Substitutions in a nanobody designed against an HTH cro/C1-type domain protein

The target was an HTH cro/C1-type domain-containing protein from Gammaproteobacteria: MLNKRFSERLNKELDNIGVPEATAERIEILSKLIKIPKFKAEALLNGITSPDEAVLKTLAQELEVNADWLIGKSDSKSGAH

The starting binder was this nanobody: QVQLVESGGGMVQPGGSLRLSCAASGFTFSDHKMSWVRRAPGKGPEWVSVILALAGYTSYADSVEGRFTISRDNAKNTLYLQMNSLKPEDTALYYCARGVGNYRNYDDGYWGQGTQVTVSS

In silico complex, binder last:
């Protein structure tokens, strides 16, 4: 449930910053953006896993969204502050 | 508070180059992704490019990819757009923006006044 909400929110925010929709390219860009292996990036994008705390913090900072919103624990999208 | 001031626009012939600058103040520049957006005569806003704060990831609209380069200097609180191989279709008012992405709704961001780029023979 939370993994799916996370992946939906993540993919939409990646769309907002112009990351290509092509699956292989998006996986590679996300992997480099947050410095994790491609297989972990793929699992995040597909809603199979949730990010650890360090990955979530990096994503929330780069995307400028609330970390609790991004992971699906809050309805408030406001910035990292 | 938040202030974005664009400069570097002008008139140039097709195939020419220009470098736009945007001076930012009133916020922690290095914490924010920044965008360029343009508005051609008689048209609505068109997202041009974005640069992320931490990872430095850049993305471009298809119409400018390979010709334009976004960059930033966080020590100087300045955003740049290097525009090469300019075409008449690039004629527009160019805005520096914070909080604006590839979405069509641009009302939620902070904008400067823009700098005019005119590409004409």
């Amino acid at each position: 449930m939370l993994n799916k909400r996370f992946s939906e929110r993540l993919n939409k925010e990646l769309d907002n910053i112009g990351v290509p929709e092509a699956t292989a390219e998006r996986i590679e860009i996300l992997s480099k953006l947050i410095k994790i292996p491609k297989f972990k990036a793929e699992a995040l994008l597909n809603g199979i896993t949730s990010p650890d705390e360090a990955v979530l913090k990096t994503l929330a900072q780069e995307l400028e969204v609330n970390a609790d919103w991004l992971i699906g624990k809050s309805d408030s999208k406001s910035g990292a502050h | 508070q938040v202030q974005l001031v664009e400069s570097g626009g002008g008139m140039v012939q097709p195939g020419g180059s220009l470098r736009l600058s945007c001076a930012a103040s009133g916020f922690t520049f290095s914490d924010h992704k920044m965008s360029w957006v343009r508005r051609a005569p008689g048209k609505g806003p068109e997202w041009v490019s974005v640069i992320l704060a931490l990872a430095g990831y850049t993305s471009y609209a298809d119409s400018v990819e390979g010709r334009f380069t976004i960059s930033r200097d966080n020590a100087k609180n300045t955003l740049y757009l290097q525009m090469n191989s300019l075409k008449p279709e690039d004629t527009a008012l160019y805005y520096c923006a914070r909080g604006v992405g590839n979405y069509r709704n641009y009302d939620d961001g902070y904008w400067g006044q823009g700098t005019q780029v005119t590409v004409s023979s």

The site comprised two stretches of the target where helix gives way to loop, Lys12 to Pro20 and Thr58 to Glu64, together with helical Ile29 and Leu33. In the starting model, the nanobody's CDR1 faced Glu64, CDR2 covered a hydrophobic patch of Ile17, Val19, Ile29 and Leu33 and reached Glu62, and CDR3 lay against Asn16. Residues are numbered sequentially along each chain, without an antibody scheme.

Every structure and binding outcome here came from computation, and none from experiment. Each variant was made from, and compared with, the best design up to that point, called the template.

The first substitution, S59P, replaced a CDR2 serine that rested against target Gly18 and hydrogen-bonded to its backbone. Predicted affinity fell sharply, and the nanobody could not be placed with confidence. Proline has no hydroxyl and restricts the backbone, and either property could have been responsible.

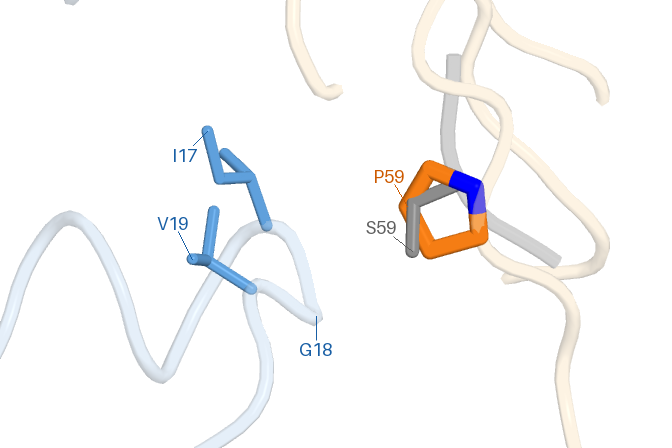
S59P is shown with the old side chain in gray, the new one in orange, and target Ile17, Gly18 and Val19 in blue. Throughout, dashed lines are the polar contacts of just the one model drawn; only those that persist from model to model count as bonds in the text.

V50W changed the CDR2 valine that touched target Ile17. This variant was far less likely to bind, by the model, and gave no reliable complex. The space beside Ile17 was probably too small for an indole ring.

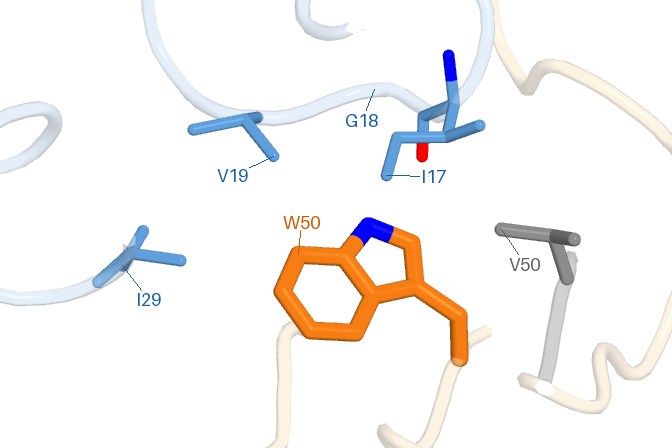
V50W is shown with target Ile17, Gly18, Val19 and Ile29.

Binder Tyr57, also in CDR2, lay across target Ile17, Val19 and Ile29, and Y57V exchanged it for valine. The variant was predicted to bind much more weakly, with no trustworthy placement. Valine is hydrophobic, but presumably too short to span the surface that the ring had covered.

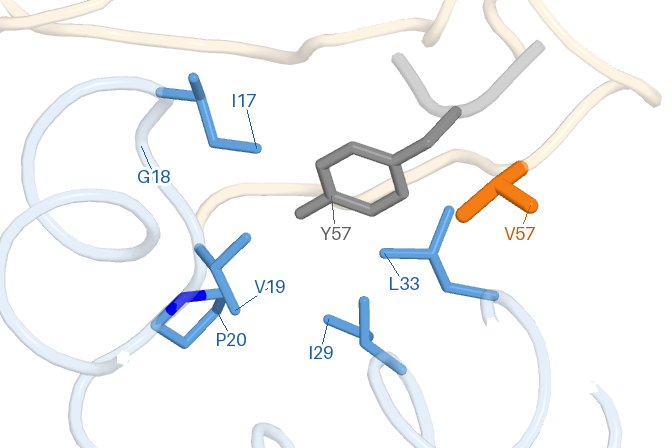
Y57V is shown beside target Ile17, Val19, Ile29 and Leu33.

Y57R offered arginine to the same patch in place of the tyrosine. Predicted affinity again dropped steeply, and the binding arrangement was uncertain. Arginine has ample reach, so its flexibility and the cost of putting a charge against hydrocarbon seemed likelier causes.

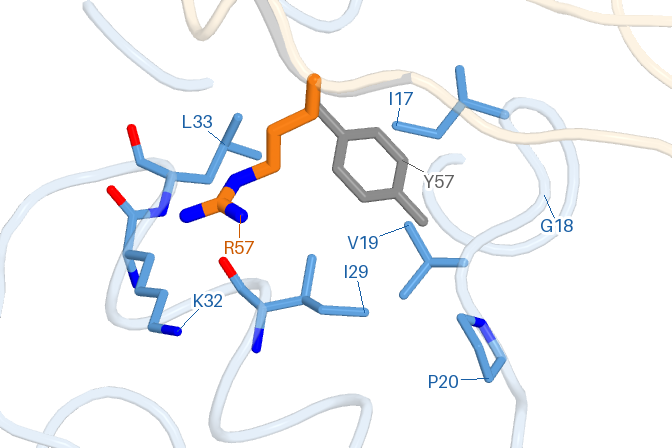
The Y57R variant is laid onto the earlier design's pose, near target Ile17, Val19, Ile29, Lys32 and Leu33.

K33W altered CDR1, where Lys33 touched target Ile17, hydrogen-bonded to the backbone of Leu63, and held Glu64 through both a salt bridge and its own backbone. Predicted affinity fell. Tryptophan lay against Ile17 and Glu64 and kept the backbone bond, but lost the lysine's polar side-chain interactions. In CDR2, Leu52 lost contact with target Glu62 and Leu54 lost its backbone bond to that residue, although Tyr57 gained a bond to the Gly18 backbone. The ring may have preserved hydrophobic contact while nudging the neighboring loop aside.

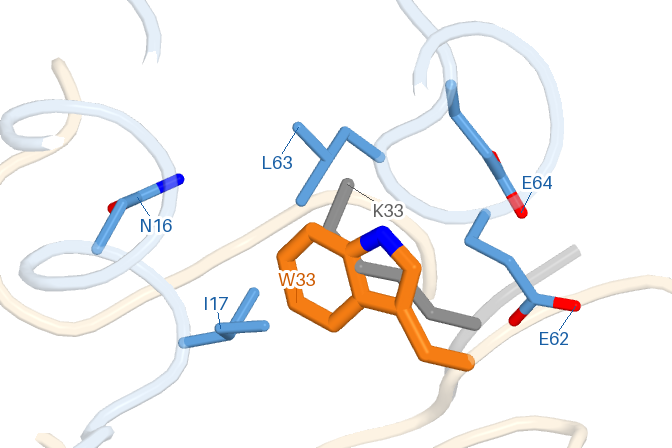
K33W is shown with target Ile17, Glu62, Leu63 and Glu64.

K33T put threonine in place of the same lysine, between target Ile17, Leu63 and Glu64. By the model, binding became far less likely, and no dependable complex emerged. Threonine probably could neither reach the lysine's polar partners nor cover Ile17 as both longer side chains had.

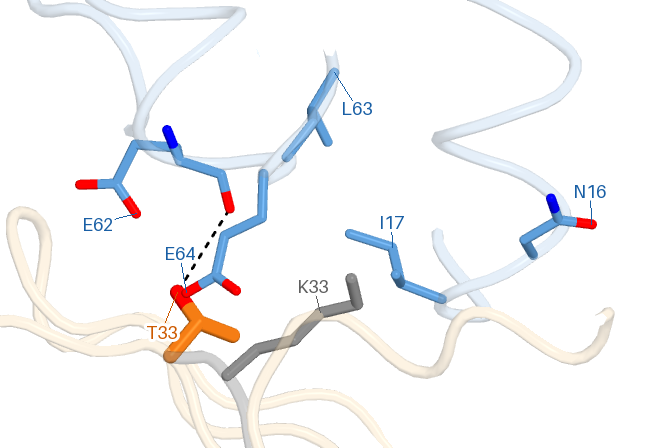
K33T is shown among target Asn16, Ile17, Leu63 and Glu64.

R104S replaced a CDR3 arginine that had no consistent contact with the target. Predicted affinity rose, and this variant became the template. Ser104 hydrogen-bonded to target Asn16 through both its backbone and its side chain. An asparagine amide can donate and accept hydrogen bonds, and a short hydroxyl side chain was apparently better placed to meet it than a long, mobile arginine.

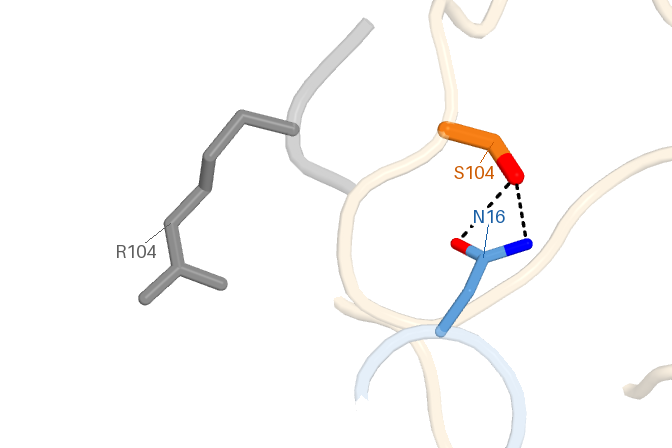
R104S is shown beside target Asn16, with the old binder laid onto the new pose.

The next variant combined L54N and N102Q. In CDR2, Leu54 leaned on target Gln61 and Glu62 and made a backbone bond to the latter; in CDR3, Asn102 touched target Asn16 and bonded to it through its backbone. Predicted affinity was essentially unchanged, so the template stayed. Asn54 only grazed Glu62, Gln102 kept the Asn16 contacts, and binder Lys33 settled against Glu64. Backbone bonds can survive a change of side chain, which would explain the tolerance at 102. The Leu54 contacts looked dispensable, though the two substitutions might have offset each other.

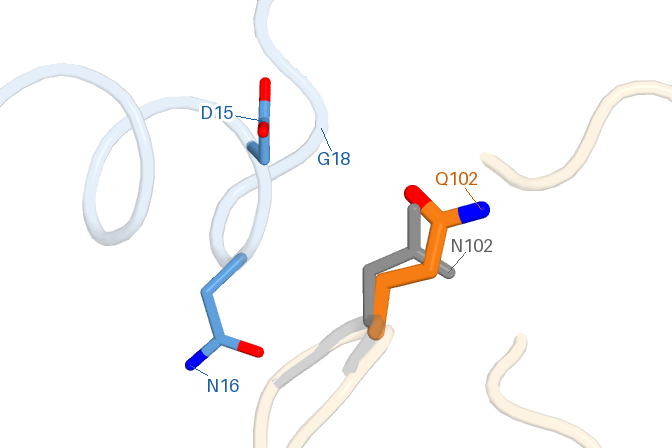
N102Q is shown with target Asp15, Asn16 and Gly18.

L52Y and S104H came together, replacing the CDR2 leucine that sat against target Ile17 and Leu33 and the serine bonded to Asn16. The pair was predicted to bind far more weakly, and its position on the target was unresolved. Either ring could have crowded a close-fitting spot, but their effects could not be separated.

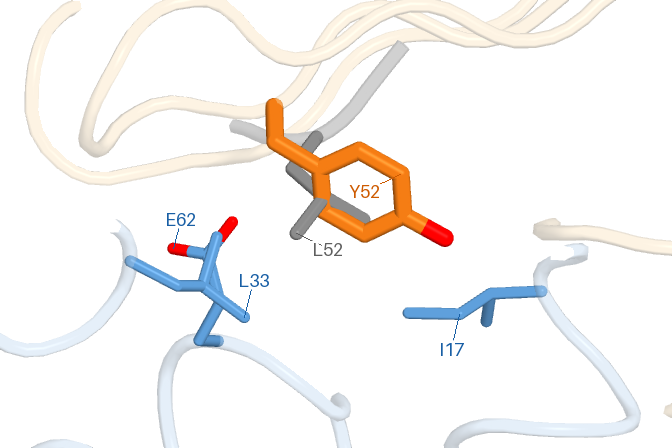
L52Y is shown with target Ile17, Leu33 and Glu62.

H32N changed the CDR1 histidine that lay against target Glu64 and hydrogen-bonded to it. A large fall in predicted affinity followed. Asn32 scarcely reached Glu64, and although binder Lys33 gained contact there, Asn102 in CDR3 lost its hold on target Asn16. The imidazole may therefore have helped to set the orientation of the whole nanobody, in a way the shorter amide could not.

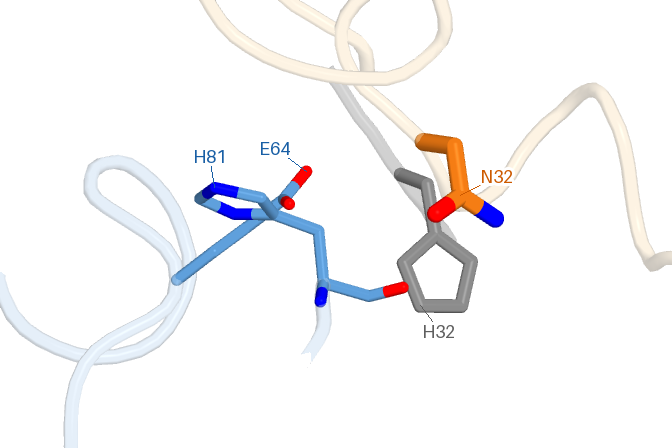
H32N is shown with target Glu64 and His81.

A55R replaced a CDR2 alanine that touched target Leu33 and made a backbone bond to Glu62. The variant was about as likely to bind as the template, by the model, and was not carried forward. Arg55 kept both interactions, bonded to the Leu33 backbone and reached target Lys35. Repulsion between these positive side chains may have cancelled the benefit of the extra contact.

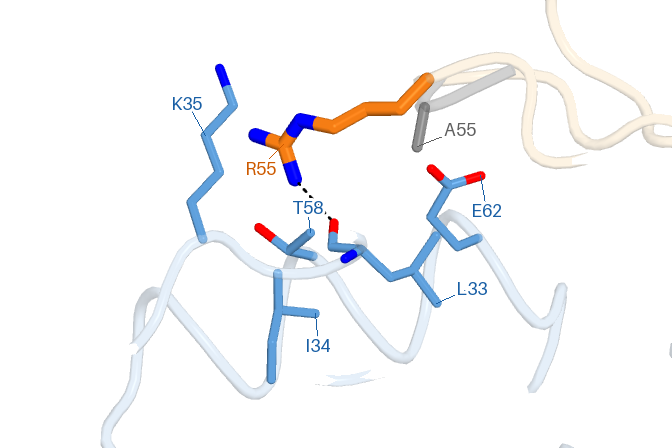
A55R is shown near target Leu33, Lys35, Thr58 and Glu62.

N102R returned to the CDR3 asparagine that rested on target Asn16 and held it through backbone bonds. The variant was predicted to bind more tightly and became the template, now carrying R104S and N102R. Arg102 made the same contacts as asparagine, so these did not explain the gain. Attraction to nearby target Asp15 was a possibility, consistent with the lack of improvement in the variant carrying neutral glutamine.

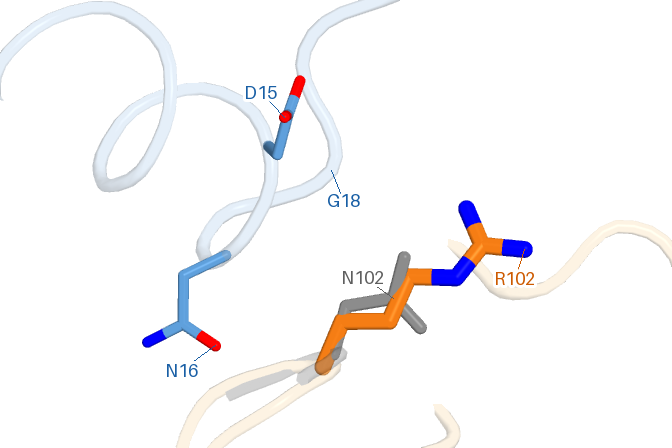
N102R is shown beside target Asp15, Asn16 and Gly18.

L52I was then paired with R102I. In this template Leu52 touched target Ile17, Leu33 and Glu62, while Arg102 engaged Asn16. Predicted affinity fell a long way. Ile52 no longer reached Glu62, whereas Ile102 retained the Asn16 contacts. Elsewhere, binder Lys33 lost its salt bridge to Glu64 and Tyr57 came away from Ile17. Branching close to the backbone at 52 might have disturbed the fit, and removing the charge at 102 might have added to the cost, but neither substitution was tested alone.

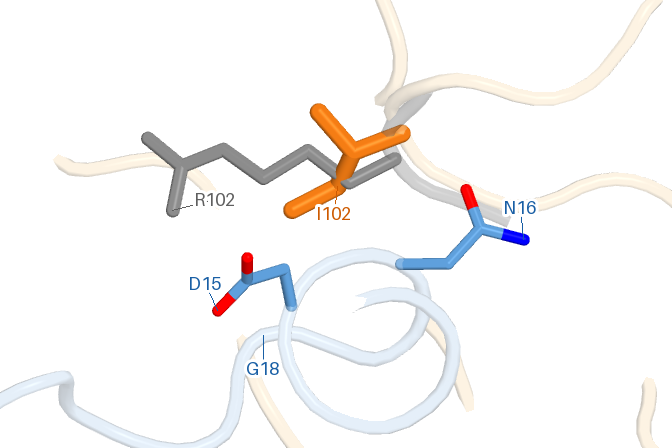
R102I is shown with target Asp15, Asn16 and Gly18.

L52V changed only the leucine lying among target Ile17, Leu33 and Glu62. The model made this variant less likely to bind. Valine kept contact with Ile17 alone, suggesting that leucine's length was needed to bridge these parts of the site.

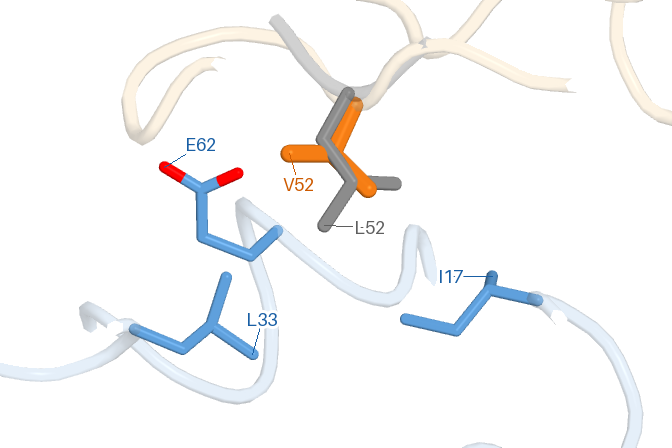
L52V is shown among target Ile17, Leu33 and Glu62.

A55R was tried again, now with Arg102 present, at the alanine that touched target Leu33 and bonded to Glu62. Predicted affinity held about level, and the template was retained. Arginine kept those contacts, this time without a bond to the Leu33 backbone, and again approached target Lys35. There was evidently room for a long side chain, but a positive one seemed to gain nothing beside that lysine.

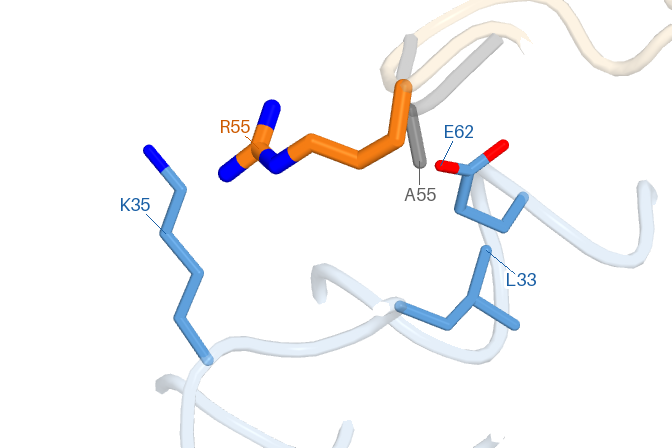
A55R is shown with target Leu33, Lys35 and Glu62.

A55S and Y103T were made together. Ala55 still contacted target Leu33 and Glu62, while Tyr103 in CDR3 lay against Asp15 and made a backbone bond to Asn16. Predicted affinity rose, and both substitutions entered the template. Ser55 gave up Leu33 but added a side-chain hydrogen bond to Glu62. Thr103 left Asp15 to sit against Asn16 and bond to it through its hydroxyl, and both new residues kept their backbone bonds. Binder Arg102 also gained a bond to the Asp15 backbone, while Lys33 lost its salt bridge to Glu64, which was thus apparently not essential. Each hydroxyl plausibly reinforced an existing backbone interaction, though neither could be credited separately.

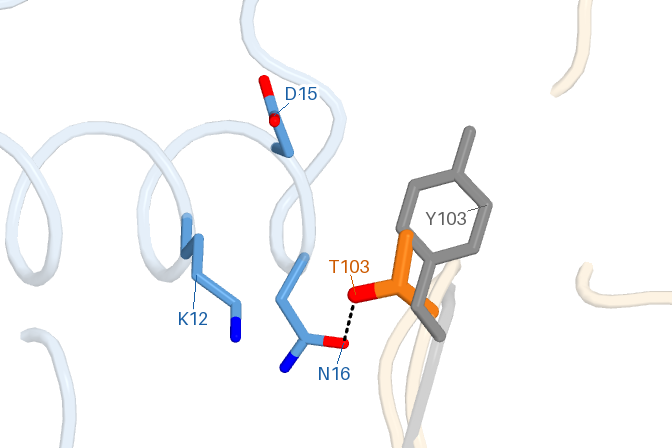
Y103T is shown with target Lys12, Asp15 and Asn16.

Y57A put alanine in place of the tyrosine spanning target Ile17, Val19 and Ile29. The variant was predicted to bind more weakly. Ala57 made only a glancing contact with Leu33; binder His32 also lost its close fit against Glu64, while Thr103 gained contact with Asp15. Uncovering the hydrophobic patch was the likely cost. The fall was milder than with valine or arginine, perhaps because this template was better anchored elsewhere.

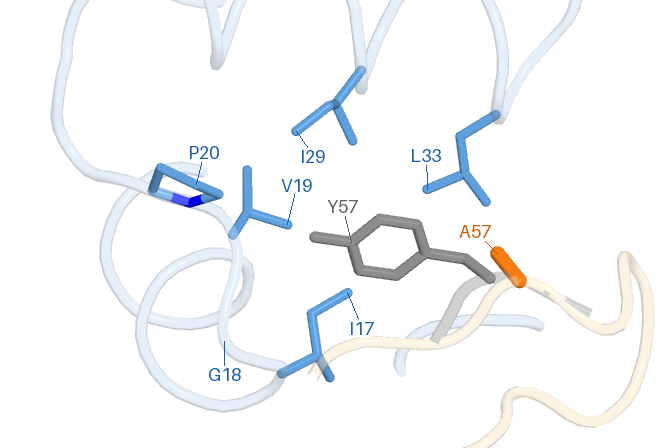
Y57A is shown beside target Ile17, Val19, Ile29 and Leu33.

Y57W exchanged that same tyrosine, over target Ile17, Val19 and Ile29, for tryptophan. There was no clear change in predicted affinity, and tyrosine was kept. The indole covered the same residues and extended to Leu33. Binder Lys33 regained its salt bridge and Ser59 bonded to the Gly18 backbone, but Arg102 no longer nestled against Asn16. Either large aromatic ring seemed sufficient for this patch.

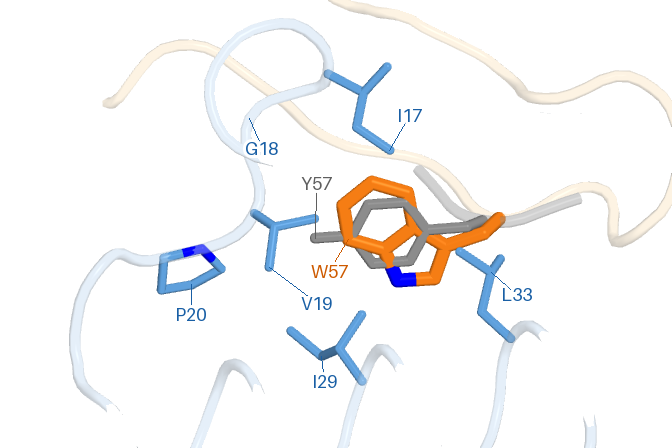
Y57W is shown with target Ile17, Val19, Ile29 and Leu33.

The best design overall carried A55S, N102R, Y103T and R104S. Its interface was modelled with confidence, and it was predicted to bind far more tightly than the starting nanobody.

Its sequence was: QVQLVESGGGMVQPGGSLRLSCAASGFTFSDHKMSWVRRAPGKGPEWVSVILALSGYTSYADSVEGRFTISRDNAKNTLYLQMNSLKPEDTALYYCARGVGRTSNYDDGYWGQGTQVTVSS

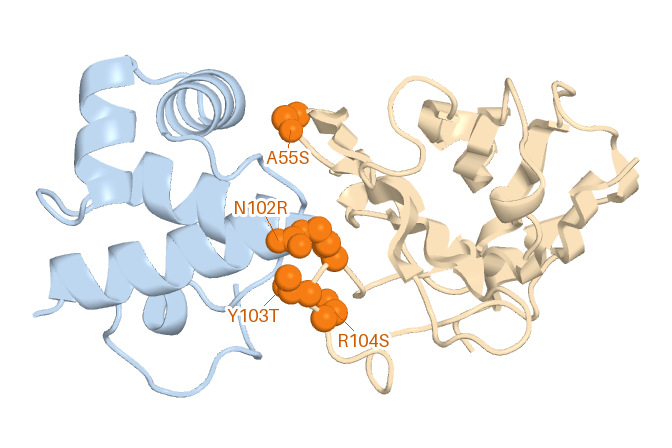
The whole final complex is shown with the target in pale blue, the binder in pale orange, and the side chains that differ from the start as orange spheres.

Against this target, the predictions favored a closely fitted hydrophobic center with hydrogen bonds around it. The patch of target Ile17, Val19, Ile29 and Leu33 was best served by a large aromatic at binder position 57, leucine at 52 and a compact valine at 50, with serine preferred to proline at 59 beside Gly18. At target Leu63 and Glu64, they favored keeping binder His32 and Lys33, even where the salt bridge was absent. At target Asp15 and Asn16, they favored arginine at 102 and serine at 104. Threonine at 103, also facing Asn16, was favored in combination with serine at 55, facing Glu62.

Binder positions 54 and 55 appeared the most forgiving, although a positive charge near target Lys35 brought no predicted benefit. The changes to avoid, by the model, were a bulky ring at 50, a shorter side chain at 52, a small or positively charged residue at 57, proline at 59, and the tested replacements of the CDR1 residues that held Glu64.